Scientist: The target is a bacterial DUF5329 domain-containing protein, and the site combines helical surface with nearby loops and a strand residue. The binder is a nanobody, numbered sequentially along its chain.

Target: MNPFLKLCLFLLLAGFGVQTQAATEVRNEARDIEALIQTVAHLQGATFLRNGSEYTAVKAAEHLRLKWKNAGSRVKTAEQFIDYCATRSSMSGETYRIRLVDGKTVDSAVFLRARLKELRGAPATARPATR

Starting nanobody: QVQLQESGGGLVQAGGSLRLSCAASGRTVSIDMYGWFRQAPGKEREFVAAIEVAFGSTKYVDSVKGRFTISRDNSKNTVYLEMNSLKPEDTAVYYCGALAIGGSGSLKPESIEYWGQGTQVTVSS

Backbone model:
Amino acid sequence: MNPFLKLCLFLLLAGFGVQTQAATEVRNEARDIEALIQTVAHLQGATFLRNGSEYTAVKAAEHLRLKWKNAGSRVKTAEQFIDYCATRSSMSGETYRIRLVDGKTVDSAVFLRARLKELRGAPATARPATR
Amino acid sequence: QVQLQESGGGLVQAGGSLRLSCAASGRTVSIDMYGWFRQAPGKEREFVAAIEVAFGSTKYVDSVKGRFTISRDNSKNTVYLEMNSLKPEDTAVYYCGALAIGGSGSLKPESIEYWGQGTQVTVSS
Repeated sequence: MNPFLKLCLFLLLAGFGVQTQAATEVRNEARDIEALIQTVAHLQGATFLRNGSEYTAVKAAEHLRLKWKNAGSRVKTAEQFIDYCATRSSMSGETYRIRLVDGKTVDSAVFLRARLKELRGAPATARPATR
Repeated sequence: QVQLQESGGGLVQAGGSLRLSCAASGRTVSIDMYGWFRQAPGKEREFVAAIEVAFGSTKYVDSVKGRFTISRDNSKNTVYLEMNSLKPEDTAVYYCGALAIGGSGSLKPESIEYWGQGTQVTVSS
């Protein structure tokens, strides 16, 4: 085997960034949706405001899970889940809201979009790229 | 695709009762809400009652509150409208409507995705 060919092959393997980044992540939409539902379920003490009624965190998570199940293929992404299942009532047209334990009220969609951003990791500027 | 088929309409005397049924078939798992609507001659189609699939929450137009009851068979894809104390002004074609998840979030007729063929209700004085 030619010594130059071995050197070129070794340099090609060392020159490719194949091993420099384990940043090849595939978003799993169902995993993200499940995590959003679990975030709602664990908001102990929060009050969920829907159709003029108040619901516990556990009840709100059950509602979201049923809507996701019923959505079937109409929901392909976590963003579509938030828009279609967690934003507003089809009955009243009113947005779903959360009253947090500190008394602050936020739209459920705004809360969940912020959580989705957190679930998808730190901003790229916070993680050094290996080049 | 979702198909809706109404039944149970007819002629009834004022003060009487009718029960309408709406049988749903096809891809019904995606439906978020079922509703009843009605259209009197020369008038626009109007909302009567609705039921949310997930938790069974209901809404009624004011003119039918206490007289009409919407319900859904938990085991299947059938929605009912129980109409009591019927008045001549309840005379209309009654339509079953459905809205899939991801729809407009409105009970306006123009926002409804699936319609039945309608069933006539006539209340004689």

Colleague: All the structures and binding effects here are computed and would need confirming by experiment. Each variant is compared with the reference, the best design so far.

Scientist: In the nanobody's CDR2, Ala54 only grazes the target's helical His63, Leu66 and Lys67. What does Ala54Val do?

Colleague: It is predicted to strengthen binding and becomes the reference. Valine packs against all three, probably filling space that alanine leaves empty.

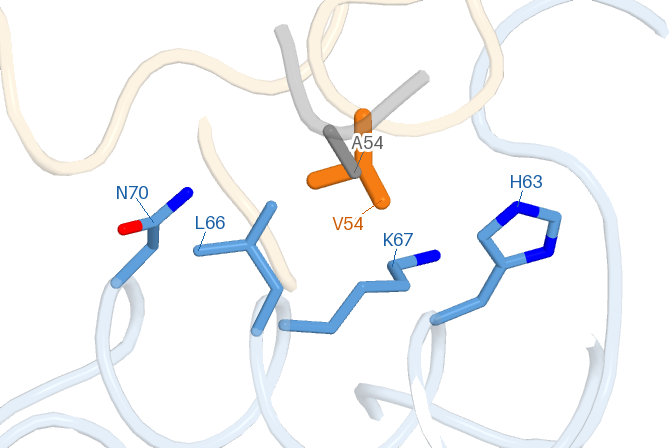
Ala54Val beside His63, Leu66, Lys67 and Asn70, with the old side chain gray, the new one orange and target residues blue. Here and below, any dashes link polar atoms that lie close in one sampled model; the discussion ignores those that don't recur across predictions.

Scientist: Ser106 in CDR3 brushes the target's Ser90, Met91 and Gly93. What about Ser106Gly?

Colleague: That comes out ahead in the prediction and is carried forward. Gly106 forms backbone-to-backbone hydrogen bonds with Ser90 and Met91, and neighboring Gly105 also bonds to Ser90. Glycine's flexibility likely lets the loops meet.

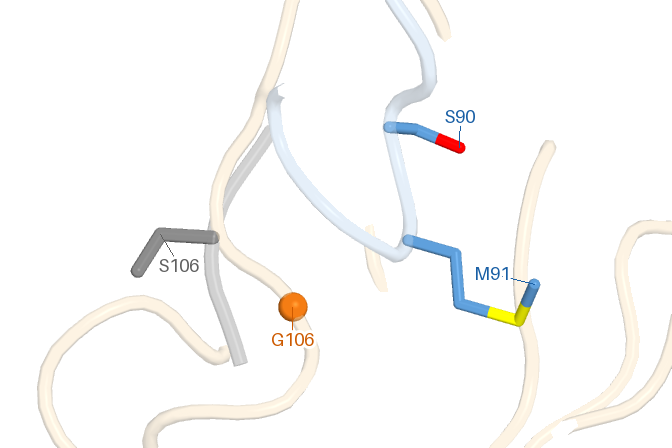
Ser106Gly with the target's Ser90 and Met91.

Scientist: Does Gly105Asn matter, given that backbone bond to Ser90?

Colleague: Predicted binding is about the same, so the reference stays. Asparagine keeps the bond, which apparently doesn't require glycine here.

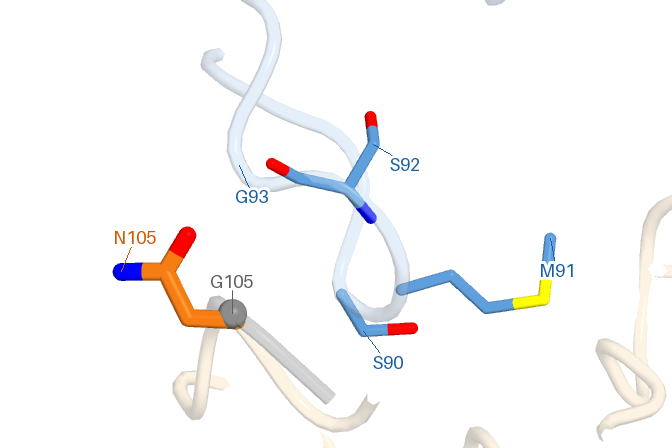
Gly105Asn beside the target's Ser90 through Gly93.

Scientist: Val54 rests on His63, Leu66 and Lys67. How does Val54Trp fare?

Colleague: It is expected to hurt, and valine stays. Tryptophan packs on Lys67 and Asn70 but leaves His63 and Leu66. This spot seems to suit something larger than alanine yet smaller than tryptophan.

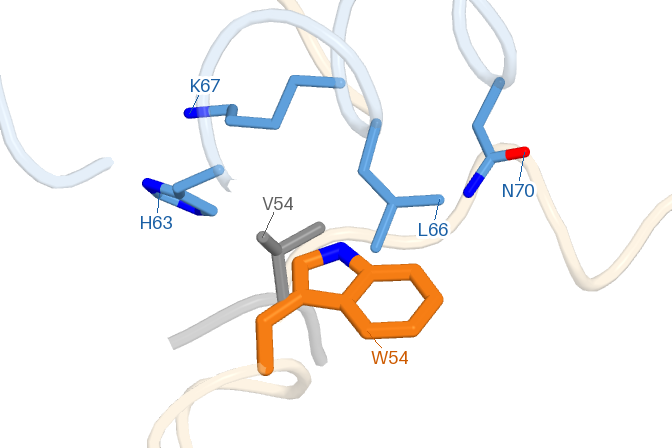
Val54Trp with the target's His63, Leu66, Lys67 and Asn70.

Scientist: Next come Val29Asn, Phe55Met and Leu99Asp together. Val29 in CDR1 contacts the target's Asn70, Phe55 lies against Arg50, His63, Lys67 and Tyr96, and Leu99 meets Ser90.

Colleague: The prediction hardly moves, and none is kept. Methionine preserves most of phenylalanine's packing, while Asn29 and Asp99 only skim their partners. Gly105 and Gly106 lose their bonds to Ser90, but the binder's Met33 now packs there. Individual effects could be offsetting one another.

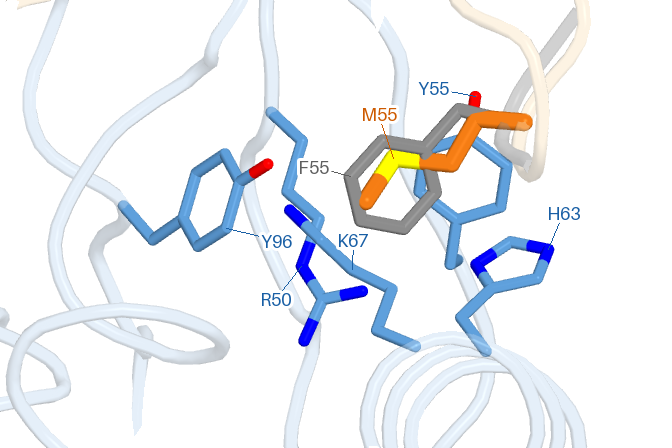
Phe55Met among the target's Arg50, Tyr55, His63, Lys67 and Tyr96.

Scientist: What about Leu99Gly, Ala100Gly and Gly106Leu, all in CDR3? Leu99 packs on Ser90, Ala100 grazes the target's Arg74, and Gly106 bonds to Ser90 and Met91.

Colleague: This variant is predicted to bind far more weakly and is dropped. Gly99 has no steady contact, Gly100 just brushes Ser90, and the backbone bonds from positions 105 and 106 disappear. Leucine may obstruct the loops' approach, or the new glycines may loosen CDR3; the causes can't be separated.

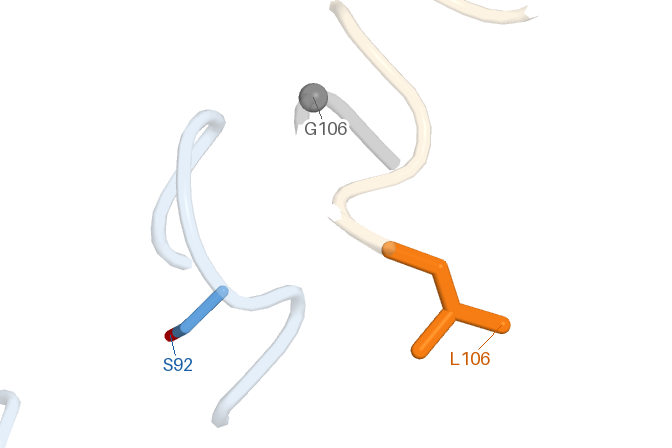
Gly106Leu near the target's Ser92, with the old binder laid onto the new pose.

Scientist: Asp32 in CDR1 forms a salt bridge with Lys67, and both hydrogen-bonds to and packs on Ser90. And Asp32Gln?

Colleague: It falls far behind in the prediction, so aspartate stays. Glutamine still touches Ser90 but loses the salt bridge and hydrogen bond. Being neutral and longer, it probably cannot link the target's helix and loop as aspartate does.

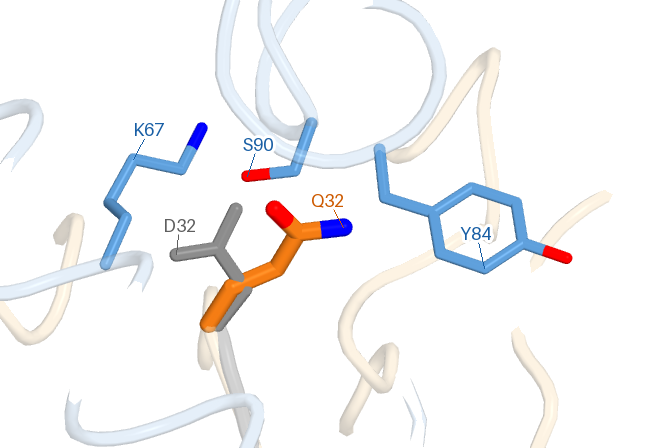
Asp32Gln with the target's Lys67, Tyr84 and Ser90.

Scientist: Leu107 in CDR3 packs on the target's Met91 and Ser92, with a backbone bond to Met91. What happens with Leu107Arg?

Colleague: Little changes in the prediction, and the reference stands. Arginine loses Ser92 but keeps both interactions with Met91, its long hydrocarbon stem plausibly standing in for leucine.

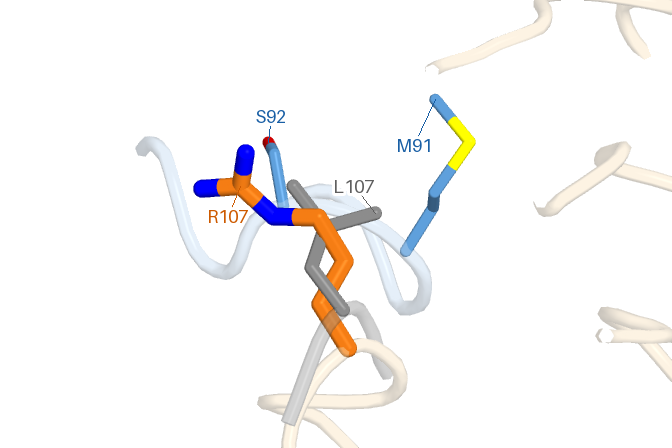
Leu107Arg beside the target's Met91 and Ser92.

Scientist: Now take Val29Phe, Ser30Gly and Ile112Phe. Val29 touches Asn70, Ser30 touches Arg74, and Ile112 has no steady target contact.

Colleague: Together they are expected to help, and all three enter the reference. Phe29 packs on the target's Ser73 and Arg74, with a backbone hydrogen bond to Arg74. The backbones of Gly30 and Ile31 bond to Asn70, and Val54 shifts from His63 toward Asn70. Phe112 still makes no steady contact. A closer CDR1 fit may explain the gain, though no single mutation can be credited.

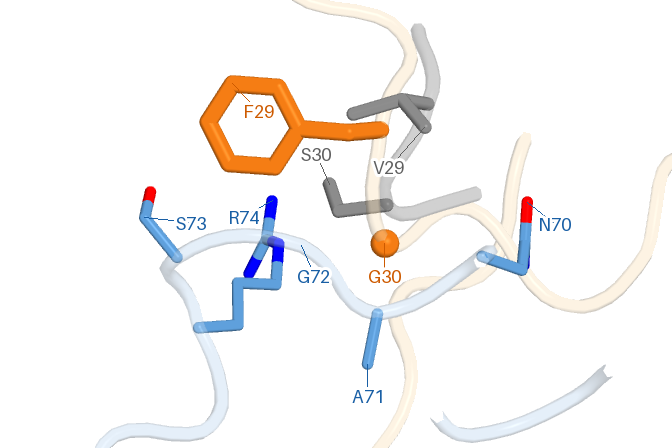
Val29Phe and Ser30Gly along the target's Asn70 through Arg74, with the old binder laid onto the new pose.

Scientist: Glu52 in CDR2 makes a salt bridge with Arg50 and packs on Met91. What does Glu52Phe give?

Colleague: It is predicted to weaken binding sharply and is discarded. No reliable pose emerges, so new contacts can't be described. Losing Arg50's charge partner is a plausible cause, as is the ring's bulk.

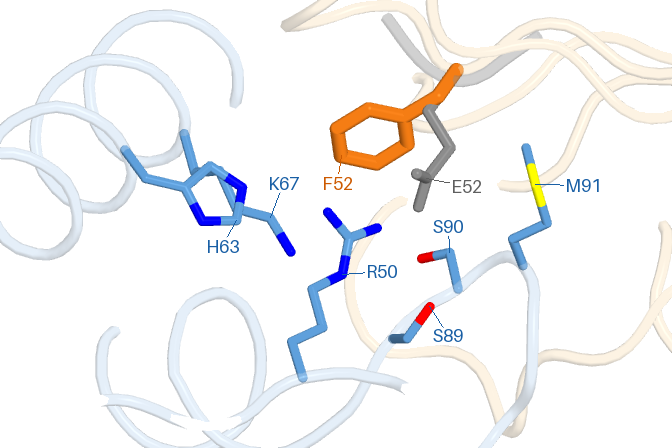
Glu52Phe with the target's Arg50, His63, Lys67 and Ser89 through Met91.

Scientist: Met33 sits against Ser90 and Met91. How about Met33Leu?

Colleague: The two are about level in the prediction, and methionine stays. Leucine packs on the same residues, suggesting that either hydrophobic side chain serves.

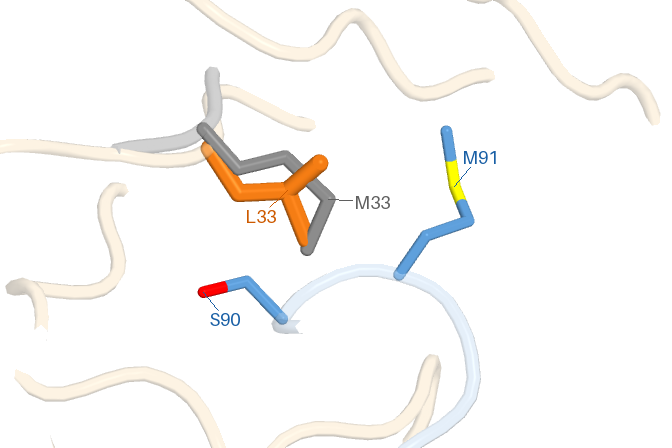
Met33Leu against the target's Ser90 and Met91.

Scientist: Back at Asp32, with its bonds to Lys67 and Ser90, what does Asp32Val do?

Colleague: That is expected to hurt greatly, and it isn't kept. Valine only brushes Asn70 and Ser90. Both neutral replacements lose the same polar interactions, which points to a need for the carboxylate.

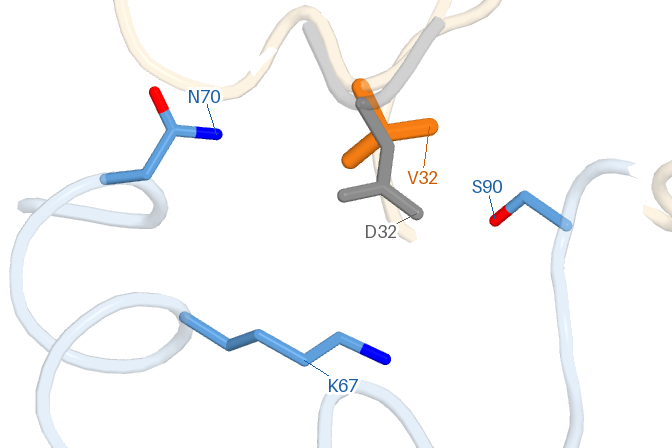
Asp32Val with the target's Lys67, Asn70 and Ser90.

Scientist: Consider Phe29Val, Gly30Ser and Ser104Gly. Phe29 holds Ser73 and Arg74, Gly30 bonds to Asn70, and Ser104 grazes the target's Arg88 and Gly93.

Colleague: The variant comes out behind in the prediction, leaving the reference intact. Val29 just skims Asn70, Ser30 trades the backbone bond for packing on Arg74, and Gly104 has no steady contact. Since Phe112 remains, this supports a role for the CDR1 pair, although Ser104Gly may contribute.

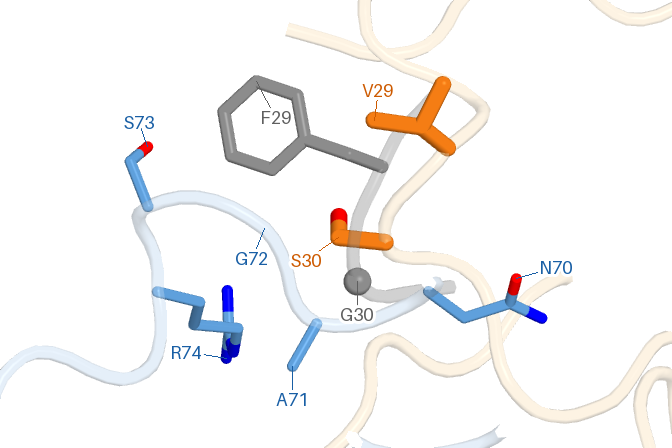
Phe29Val and Gly30Ser along the target's Asn70 through Arg74.

Scientist: And Glu52Arg, where glutamate pairs with Arg50 and touches Met91?

Colleague: It is predicted to bind much more weakly, so glutamate stays. Again the pose is uncertain. Arginine could repel Arg50, but neutral phenylalanine also fares badly, so the shared problem is likely the missing acid or the added size.

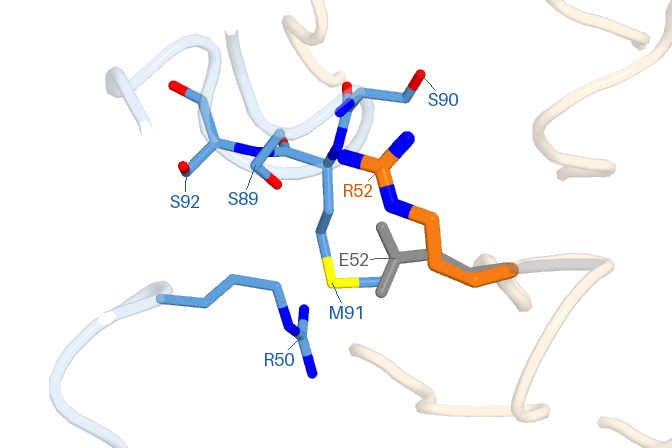
Glu52Arg near the target's Arg50 and Ser89 through Ser92, with the variant laid onto the earlier design's pose.

Scientist: What of Phe55Asp, Ile101Trp and Glu113Phe? Phe55 packs on Arg50, His63 and Lys67, Ile101 packs on the target's Tyr84 and Cys85, and Glu113 lightly touches Arg74.

Colleague: The prediction puts this set far behind, and none is adopted. Asp55 gains a salt bridge with Arg50 and keeps His63 but loses Lys67. Trp101 swaps Cys85 for Arg74, Phe113 has no steady contact, and Phe29 loses Ser73. Disrupted packing may outweigh the new charge pair, but which mutation is responsible is unclear.

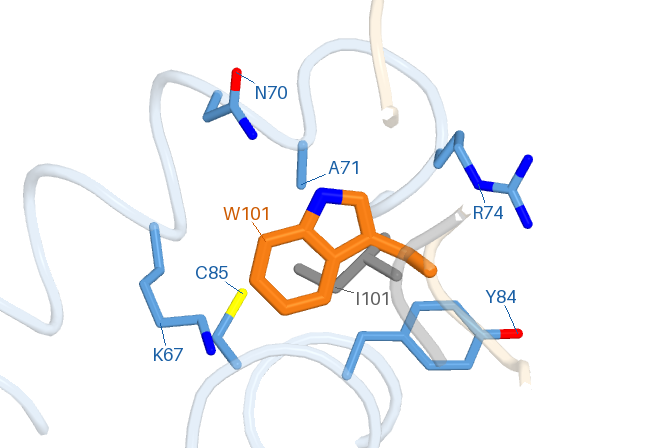
Ile101Trp among the target's Lys67, Asn70, Ala71, Arg74, Tyr84 and Cys85.

Scientist: Ser111 in CDR3 has no steady contact with the target. What about Ser111Asn?

Colleague: Predicted binding is essentially unchanged, and serine stays. Asparagine doesn't engage the target either, which probably explains it.

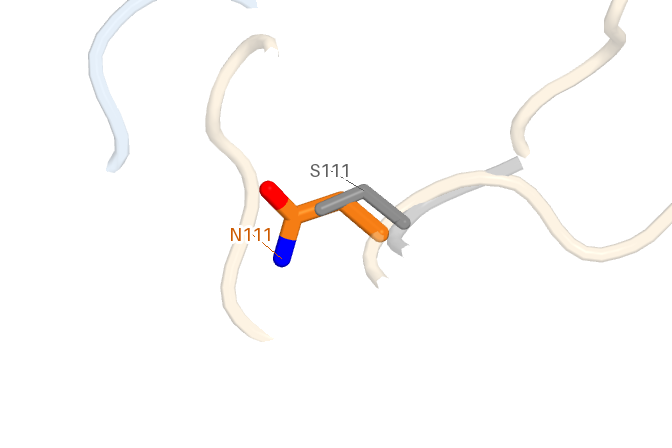
Ser111Asn, with no target residue close enough to be drawn.

Scientist: Which design is best overall?

Colleague: The one carrying Val29Phe, Ser30Gly, Ala54Val, Ser106Gly and Ile112Phe. It is predicted to bind far more tightly than the start, with a confidently modelled interface.

Final nanobody: QVQLQESGGGLVQAGGSLRLSCAASGRTFGIDMYGWFRQAPGKEREFVAAIEVVFGSTKYVDSVKGRFTISRDNSKNTVYLEMNSLKPEDTAVYYCGALAIGGSGGLKPESFEYWGQGTQVTVSS

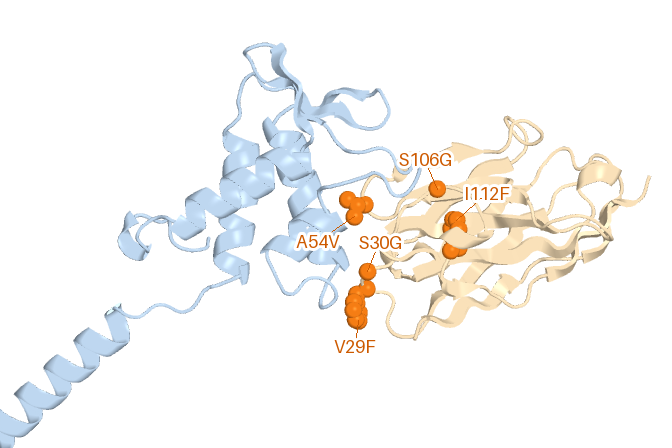
The final complex, target pale blue and binder pale orange, with side chains that differ from the start as orange spheres.

Scientist: So what does this target want from a binder?

Colleague: The predictions favor two acidic anchors: Asp32 facing the target's Lys67 and Ser90, and Glu52 facing its Arg50. Around them they favor hydrophobic packing, with compact Val54 on the helix, Phe55 against Arg50, His63 and Lys67, methionine or leucine at 33, and Ile101 on Tyr84 and Cys85. Close backbone contact is favored too, through Gly106 at Ser90 and, as a pair, Phe29 and Gly30 along Asn70 to Arg74. Binder positions 105, 107 and 111 tolerate the substitutions tried. The predictions argue against removing either acid or putting tryptophan at 54 and, less certainly because other mutations come with them, against bulkier residues at 101 or 106 and aspartate at 55.